How does a protein grip a surface that is partly oily and partly charged? This mostly helical site mixes leucine, methionine, proline and phenylalanine with several acidic side chains and a lysine, and covering any charge means taking away some of its water. The target is a carrier domain-containing protein from Streptomyces, possibly just one domain of it, and the binder is an antibody Fv. Every structure here, and every gain, loss or tie, is a computational estimate rather than a measurement.

Target: MEAQEEIERWVLSVCEKIGLRAADVNADFFEAGGNSLAAMKIISQAEETFGEDALPPDDLFSRSTVREIAACILANSGRAPVTSES

Starting binder: VH: QVQLVQSGAEVKKPGASVKVSCRASGYTSTRYGISWVRQAPGQGLEWMGWISLNNGNTDYSQKLQGRVTMTTDTSTNTVYMELRTLQSDDTAVYYCARFIIFFDDIFFFYMSGVWGQGTTVTVSS VL: DVVMTQSPLSLPVTLGQPASISCRSSQSLVHLDGKNRLNWFQQGPGQSPRRLIYKASLRSSGVPDRFSGSGSGTDFTLKISRVEAEDVGVYYCMQDVQLPFTFGGGTKVEIK

A model of the two together, with the target as the first chain:
């Protein structure tokens, strides 16, 4: 299973938990109803799951589709979603 | 990889001023600021103030208001902290540390794990 | 200003044994994102502070998993599951929920 696709599903899951209607990976976080509070929540969840600085605020605000958010997390965490075991 | 590199140690006499620099390398964003924290010998940590790289806004601890000035040089990603009218109890190690700036209507800030190496300032007669 | 109170002030520990440090705040540290804005730092002799824990329970990069943080609201704990020699130093809690950022008074951990 591709690490990018796994993180995309995680992002969609978080969007649902925080009350956003993001239909697919092309959905934009802010157009789906994301605001500053929702942004802080997804950033916090990303750091909890993938590690420190997984989703920097600058990156979220400039590349805000589900796919782009997932790509950012993958790039910054390197391998946090566990494509490898400890 | 973001690093904060501070200027070297300073020895000053009471009444003088000191200006410490903090340069960010590996960083191009202005959505952050620099906090300054000092530690007197054998003492705990004391927050001095912060400056936004986004707009140059500052907020200083009430204790140091009037004696401290923070400025930026965005062309070199450098922040300066100047402390005036030095007294012997200003002897300390001065650290710069990054914090994150978020939204204007919900001001979001927190210290990141990125700290400078510290600058020792000694004030002696 | 948010007052941060640590206990104990001095903590002699035995290698290989657990250790625990408490931090209490004068007001809630819960931020709008639902996370507690409580940090733990370790400072070895002559060194810069090193952040161990942020948002009450998240480990900073490179911090061993023997360090853990817990607590919510106003009452927080740092635990070391098995103390190692390198764990000596002064530990500080710090809140970054509001300006001015404020630190606890420190807990000196030393091997007895």
């Amino acid at each position: 299973m591709e690490a990018q696709e796994e993180i995309e599903r995680w992002v969609l899951s978080v969007c649902e938990k925080i009350g956003l209607r993001a239909a697919d990976v092309n959905a934009d976080f802010f157009e789906a109803g994301g605001n500053s509070l929702a942004a802080m929540k997804i950033i916090s969840q990303a750091e909890e799951t993938f590690g420190e600085d997984a989703l920097p605020p600058d990156d979220l605000f400039s590349r805000s589709t589900v796919r782009e958010i997932a790509a950012c997390i993958l790039a910054n965490s390197g391998r946090a979603p566990v494509t490898s075991e400890s | 990889q973001v690093q904060l590199v501070q200027s070297g140690a300073e020895v000053k006499k009471p009444g003088a001023s000191v200006k410490v620099s903090c340069r960010a390398s590996g960083y191009t964003s202005t959505r952050y600021g620099i906090s300054w924290v000092r530690q007197a010998p054998g003492q705990g940590l004391e927050w001095m103030g912060w400056i936004s790289l986004n707009n140059g806004n500052t907020d200083y601890s009430q204790k140091l208001q009037g004696r401290v000035t923070m400025t930026t040089d965005t062309s070199t990603n450098t922040v300066y902290m100047e402390l005036r009218t030095l007294q012997s109890d200003d002897t300390a190690v001065y650290y710069c540390a990054r914090f994150i700036i978020f939204f204007d209507d919900i001001f979001f800030f927190y210290m990141s794990g990125v700290w400078g190496q510290g600058t020792t300032v000694t004030v002696s007669s | 200003d948010v007052v941060m109170t640590q206990s104990p002030l001095s903590l002699p520990v035995t290698l290989g044994q657990p250790a625990s440090i408490s931090c209490r705040s004068s007001q809630s540290l819960v931020h709008l994102d639902g996370k507690n804005r409580l940090n733990w730092f370790q400072q070895g002799p002559g060194q810069s502070p090193r952040r161990l824990i942020y948002k009450a329970s998240l480990r900073s990069s490179g911090v061993p998993d023997r360090f853990s943080g817990s607590g919510s609201g106003t009452d927080f704990t740092l635990k070391i599951s098995r103390v190692e020699a390198e764990d000596v130093g002064v530990y500080y809690c710090m809140q970054d929920v509001q300006l001015p950022f404020t630190f606890g008074g420190g807990t000196k951990v030393e091997i007895k």

H: and L: mark the binder's heavy and light chains, numbered sequentially rather than by an antibody scheme. Residues without a prefix belong to the target. Each round mutates the parent sequence, meaning the best design so far.

Q: What do H:p.Arg98Leu and L:p.Ser60Ala do to predicted affinity?

A: They lower it. The mutations remove a charge from CDR-H3 and a hydroxyl from CDR-L2. Neither the starting binder nor this variant can be placed reliably on the target, so contacts offer no explanation.

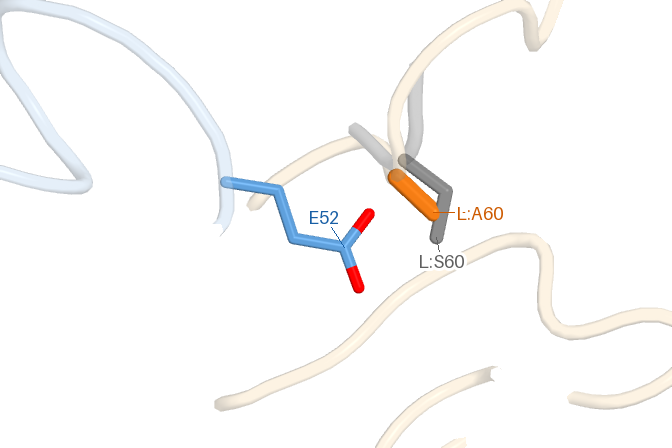
L:p.Ser60Ala near Glu52, with the old side chain gray, the new one orange and target residues blue. These views use one predicted model apiece and draw its polar contacts as dashes; the text follows the consensus of the predictions, so the two can differ.

Q: Gain, loss or no change from L:p.Asp33His with L:p.Leu58His?

A: A predicted loss. Histidines replace an acid in CDR-L1 and a hydrophobic side chain in CDR-L2. The binding position remains uncertain, and neither mutation can be blamed individually.

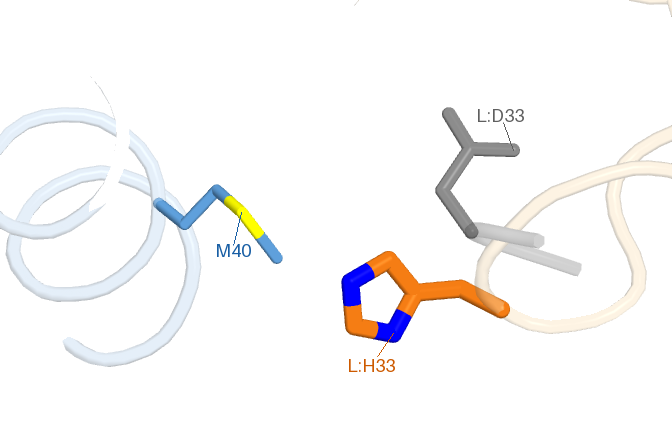
L:p.Asp33His near Met40, with the old binder laid onto the new pose.

Q: Would H:p.Ser29His and H:p.Gly113Thr compromise the binder's hold?

A: Yes, the predicted hold weakens. Both add bulk, in CDR-H1 and CDR-H3 respectively, but without a trustworthy complex we cannot tell whether crowding is responsible.

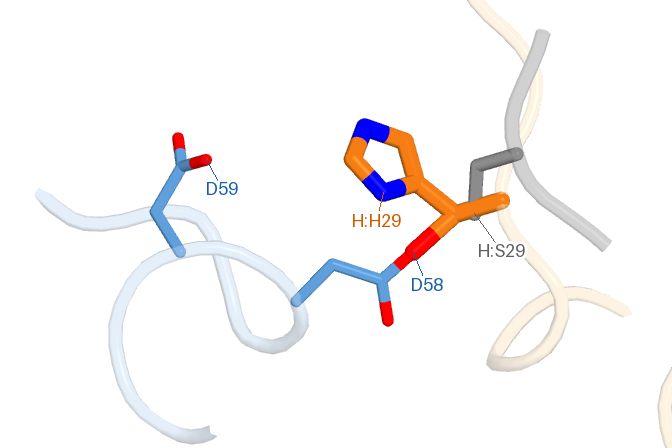
H:p.Ser29His near Asp58 and Asp59.

Q: Is binding gained or reduced with H:p.Phe103Lys and L:p.Asp33Trp?

A: Reduced, the prediction says. CDR-H3 trades a ring for a charge, and CDR-L1 a charge for a ring system. Again there is no dependable interface to interpret.

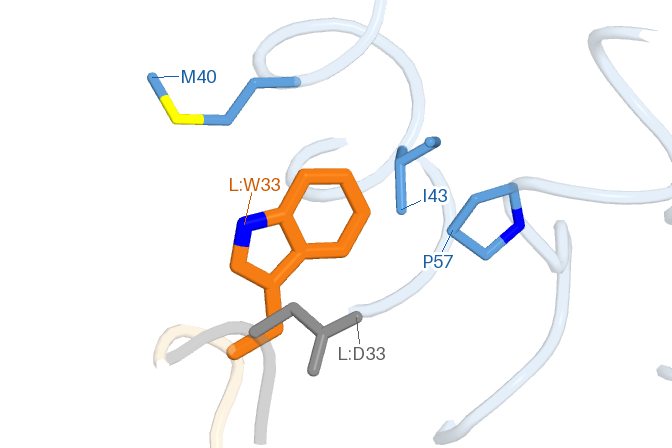
L:p.Asp33Trp near Met40, Ile43 and Pro57, with the old binder laid onto the new pose.

Q: Is the variant with H:p.Phe108Tyr and L:p.Leu58Lys predicted to be the better binder?

A: No, it is predicted worse. CDR-H3 gains a hydroxyl and CDR-L2 a positive charge, and the docking stays unresolved. The starting binder remains the parent sequence.

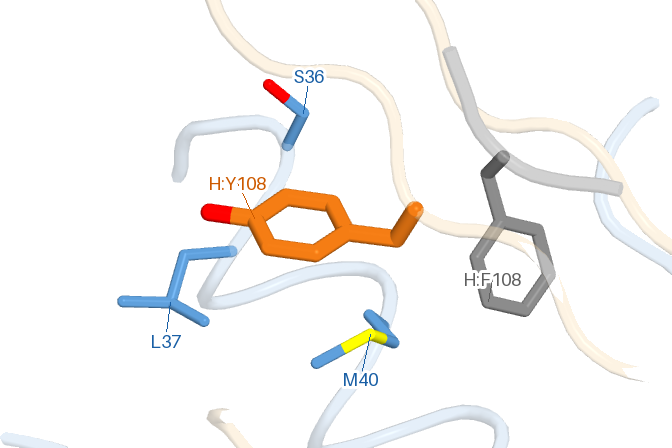
H:p.Phe108Tyr near Ser36, Leu37 and Met40.

Q: Can you check whether L:p.Arg37Tyr gives the target a stronger partner?

A: Yes, a stronger one is predicted, and it becomes the parent sequence. The binder now takes up a credible position, with L:Tyr37 of CDR-L1 just grazing Ser44. So light a touch hardly explains the gain. Replacing a flexible cation with a neutral ring may instead help the surrounding loops settle.

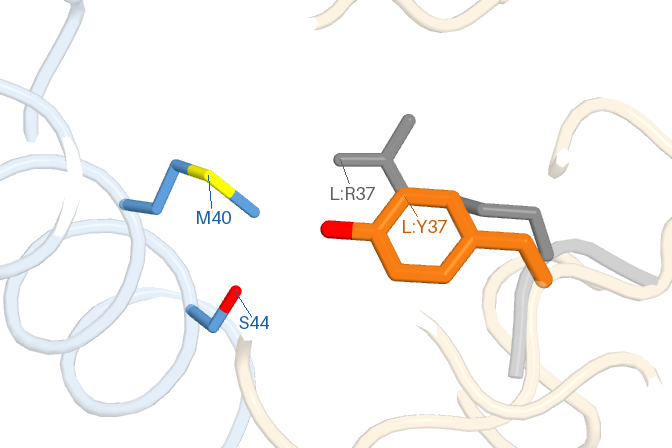
L:p.Arg37Tyr near Met40 and Ser44.

Q: What does L:p.Tyr54Asp do to predicted affinity?

A: It lowers it sharply. The framework residue L:Tyr54 hydrogen-bonds to Glu47 and rests against both that helical residue and Glu52, in a loop. With aspartate, the binder loses its defined placement. Plausibly the ring's reach is missed, and a third acid beside two glutamates adds repulsion.

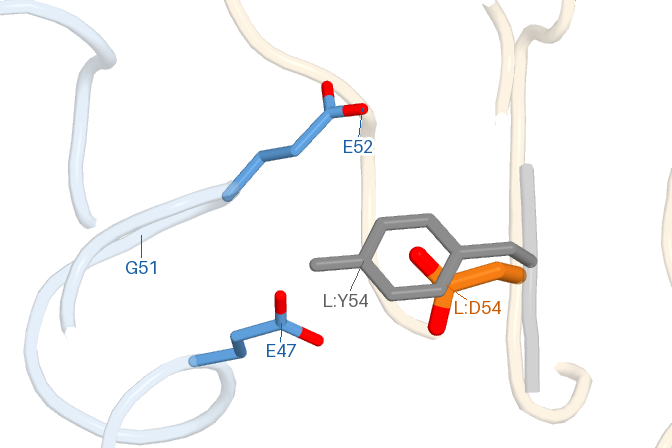
L:p.Tyr54Asp near Glu47, Gly51 and Glu52, with the variant laid onto the earlier pose.

Q: Gain, loss or no change from L:p.Tyr54Asn with L:p.Ser60Ala?

A: A loss is computed, and the docking again becomes uncertain. L:Ser60 only brushes Glu52 in the parent sequence, whereas L:Tyr54 engages both glutamates. Asparagine is neutral but short, suggesting that avoiding negative charge is not enough, although the second mutation clouds that reading.

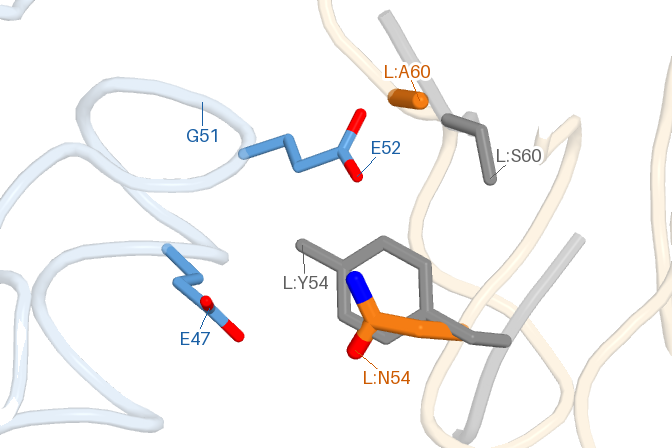
L:p.Tyr54Asn and L:p.Ser60Ala near Glu47, Gly51 and Glu52.

Q: Would H:p.Ser29Thr compromise the hold?

A: Unlikely; the modelled hold stays about the same. H:Ser29 lies against Asp58 and hydrogen-bonds to it. Threonine keeps the contact without the bond, which suggests that this bond contributes little or that the extra methyl compensates. The parent sequence keeps serine.

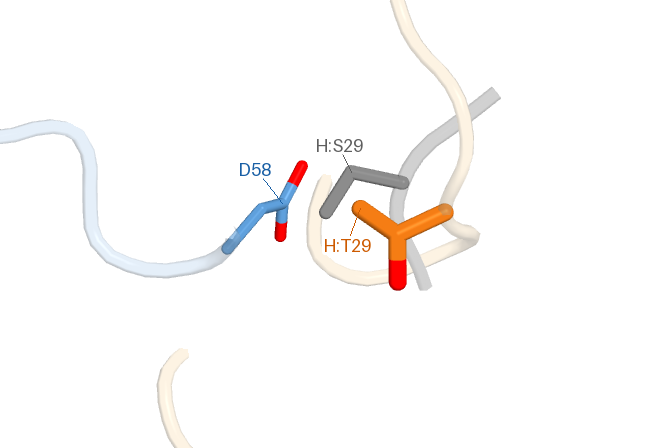
H:p.Ser29Thr near Asp58.

Q: Is binding gained or reduced with L:p.Lys35Phe?

A: Gained, by a large predicted margin, and the mutation is carried forward. In CDR-L1, L:Lys35 touches Ser44 and forms a salt bridge with Glu48. Phenylalanine gives up the bridge and lies across Ser44, Gln45 and Glu48. Exposed salt bridges compete with water and often contribute little, so a rigid ring covering more of the helix is probably the better bargain.

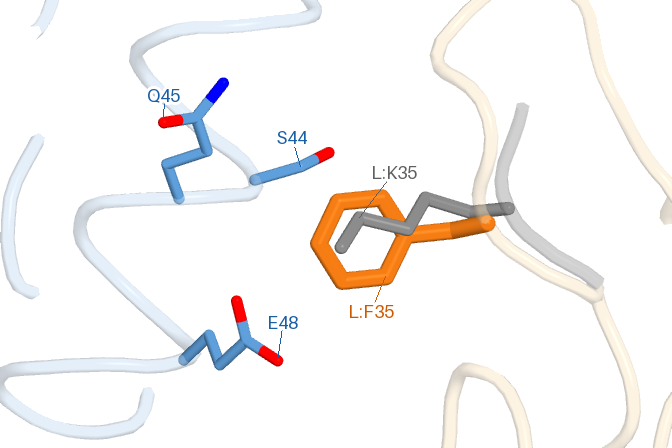
L:p.Lys35Phe near Ser44, Gln45 and Glu48.

Q: Is the variant with H:p.Ile106Tyr and L:p.Asp33Lys predicted to be the better binder?

A: No, it is predicted far worse, with no reliable placement. In the parent sequence, H:Ile106 of CDR-H3 nestles against Ser36 and Leu37, while L:Asp33 contacts Met40 and Lys41 and hydrogen-bonds to Ser44. Tyrosine may be too bulky, or the new lysine may be repelled by Lys41; this round cannot separate the two.

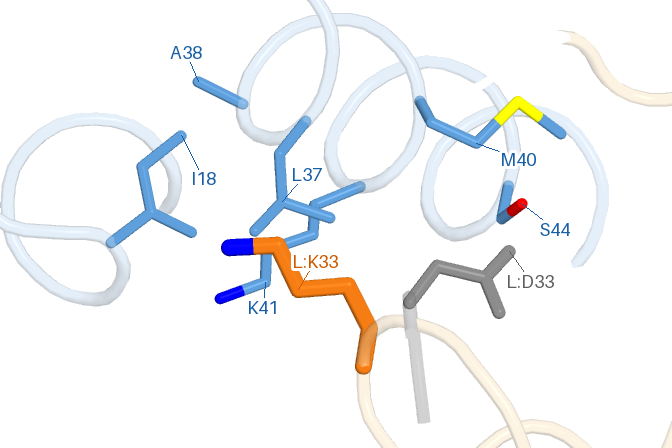
L:p.Asp33Lys near Leu37, Met40, Lys41 and Ser44, with the variant laid onto the earlier pose.

Q: Do H:p.Arg31Phe and H:p.Ile101Gly give the target a stronger partner than the parent sequence?

A: Yes, a stronger partner is expected, and both are kept. H:Arg31 of CDR-H1 lies on Pro57, Asp58 and Phe61, with a salt bridge to Asp58. Phenylalanine covers the same three without the bridge, and plausibly suits the proline and aromatic rings better. Position H:101, in CDR-H3, has no lasting target contact before or after, but glycine could reshape the loop, and H:Ile106 does lose touch with Ser36. Credit belongs to the pair.

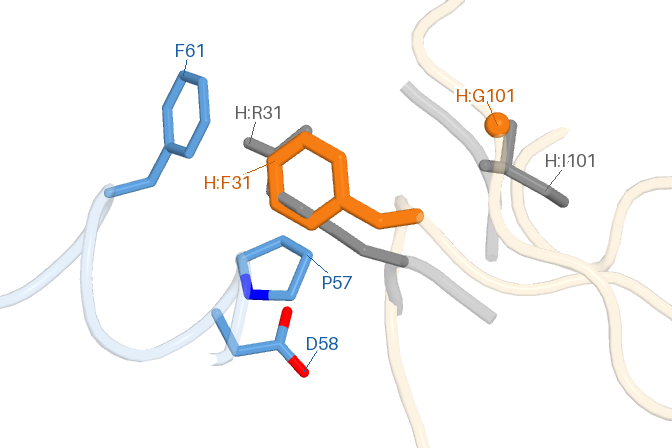
H:p.Arg31Phe and H:p.Ile101Gly, shown with Pro57, Asp58 and Phe61.

Q: What do H:p.Phe31Ser and L:p.Asp33Glu do to predicted affinity?

A: They lower it greatly, leaving the binding position in doubt. Serine is probably too small to cover Pro57, Asp58 and Phe61. Glutamate keeps the charge of L:Asp33, but its extra carbon may spoil the fit against Met40, Lys41 and Ser44. Either or both could be responsible.

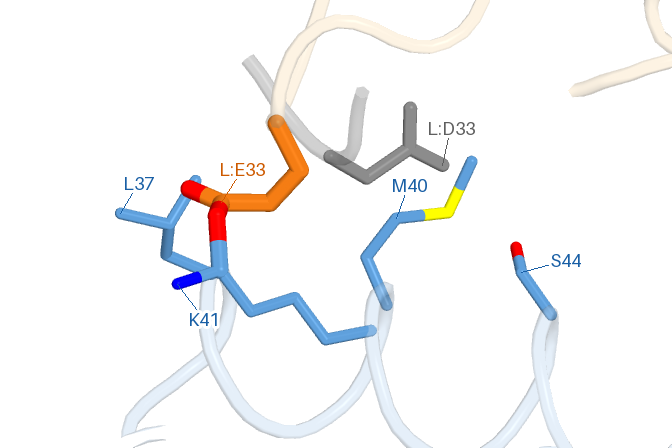
L:p.Asp33Glu near Leu37, Met40, Lys41 and Ser44.

Q: Gain, loss or no change from L:p.Ser61Thr?

A: Essentially no predicted change. In CDR-L2, serine and threonine both hydrogen-bond to Glu52 twice over, once through a backbone group. The added methyl appears to make no difference, and the parent sequence stands.

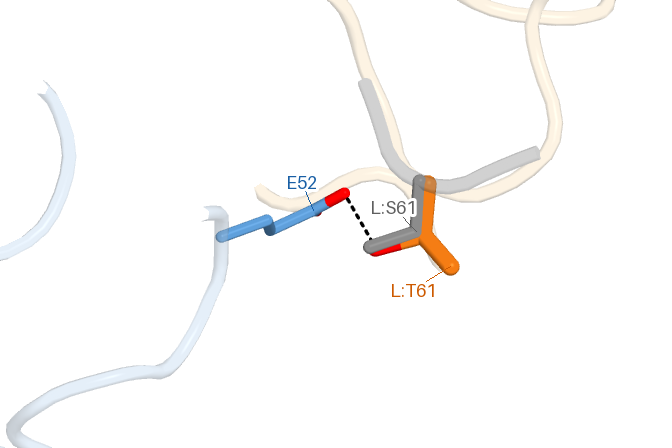
L:p.Ser61Thr near Glu52.

Q: Would L:p.Tyr54His compromise the hold?

A: Yes, the prediction is a much weaker hold. Histidine loses the hydrogen bond to Glu47 and only skims Glu47 and Glu52. Like aspartate and asparagine it is shorter than tyrosine, so the likely requirement is a ring that carries a hydrogen-bond donor far enough out.

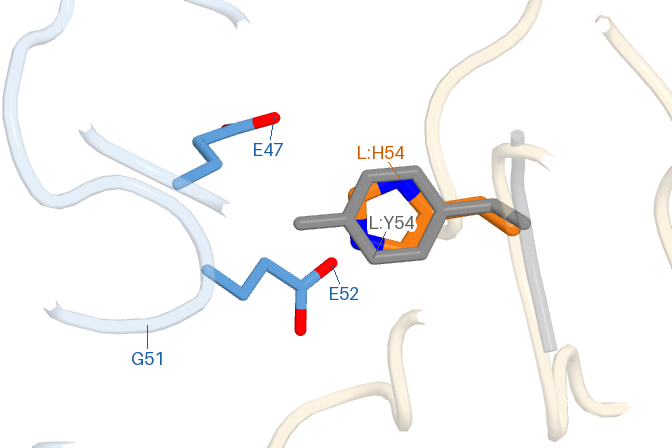
L:p.Tyr54His near Glu47, Gly51 and Glu52.

Q: Is binding gained or reduced with H:p.Phe99Leu and H:p.Phe107Leu?

A: Gained, in the model, and both are carried forward. Neither CDR-H3 position contacts the target consistently, before or after. Elsewhere, H:Tyr27 comes to rest on Asp58 and H:Ile106 regains Ser36, while H:Phe102 leaves Pro57. The smaller side chains may let the loops reseat, though their separate effects are unknown.

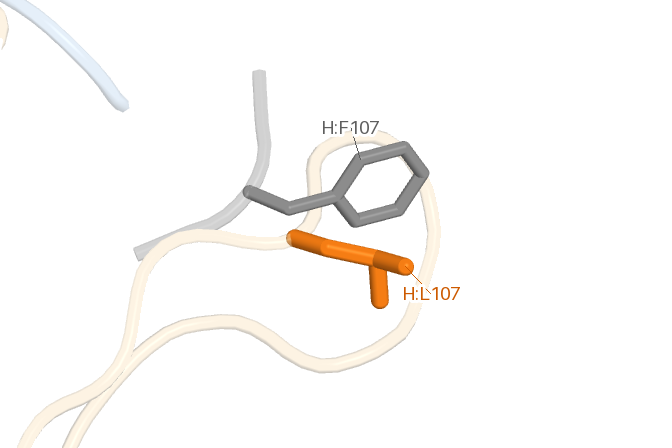
H:p.Phe107Leu, with no target residue close enough to be drawn.

That variant is the overall best, with a confidently modelled interface and far better predicted binding than the start. It carries H:p.Arg31Phe, H:p.Phe99Leu, H:p.Ile101Gly, H:p.Phe107Leu, L:p.Lys35Phe and L:p.Arg37Tyr.

Final binder: VH: QVQLVQSGAEVKKPGASVKVSCRASGYTSTFYGISWVRQAPGQGLEWMGWISLNNGNTDYSQKLQGRVTMTTDTSTNTVYMELRTLQSDDTAVYYCARLIGFFDDILFFYMSGVWGQGTTVTVSS VL: DVVMTQSPLSLPVTLGQPASISCRSSQSLVHLDGFNYLNWFQQGPGQSPRRLIYKASLRSSGVPDRFSGSGSGTDFTLKISRVEAEDVGVYYCMQDVQLPFTFGGGTKVEIK

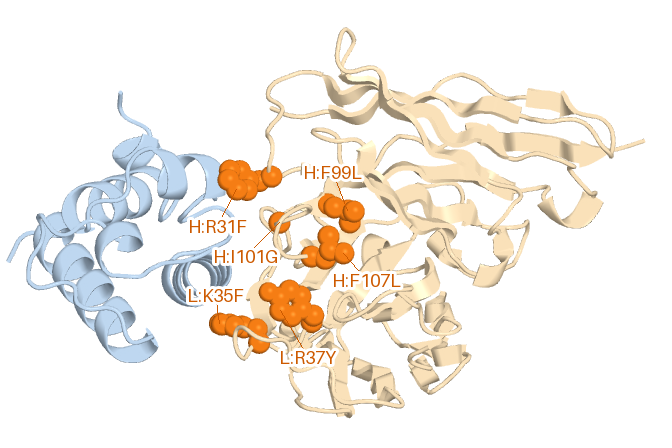
The whole final complex, with the target pale blue, the binder pale orange and side chains that differ from the start as orange spheres.

So what does this target want? The predictions favor aromatic cover: phenylalanine at L:35 over Ser44, Gln45 and Glu48 and, on paired evidence, at H:31 over Pro57, Asp58 and Phe61. They also favor tyrosine over arginine at L:37. Between the two covered patches, H:Phe102, H:Ile106, H:Phe108 and H:Tyr110 form a largely hydrophobic surface against Ser36, Leu37, Met40 and Phe61, apparently helped by smaller residues at H:99, H:101 and H:107.

Among polar contacts, the predictions most clearly favor tyrosine at L:54, reaching Glu47 and Glu52. Serine and threonine serve about equally at H:29, beside Asp58, and at L:61, beside Glu52. The modelled interface also includes H:Tyr27 bonded to Asp58 and salt bridges from L:Arg51 to Glu52 and L:Lys55 to Glu47, none of them tested by mutation.

The predictions argue against shortening L:Tyr54. More tentatively, they discourage replacing L:Asp33, beside Lys41 and Ser44, or L:Leu58, against Glu47 and Glu48: every attempt fares worse, though always alongside another mutation. Finally, avoid assuming that each target acid needs a cation, since at Glu48 a neutral ring is predicted to do much better than a salt bridge.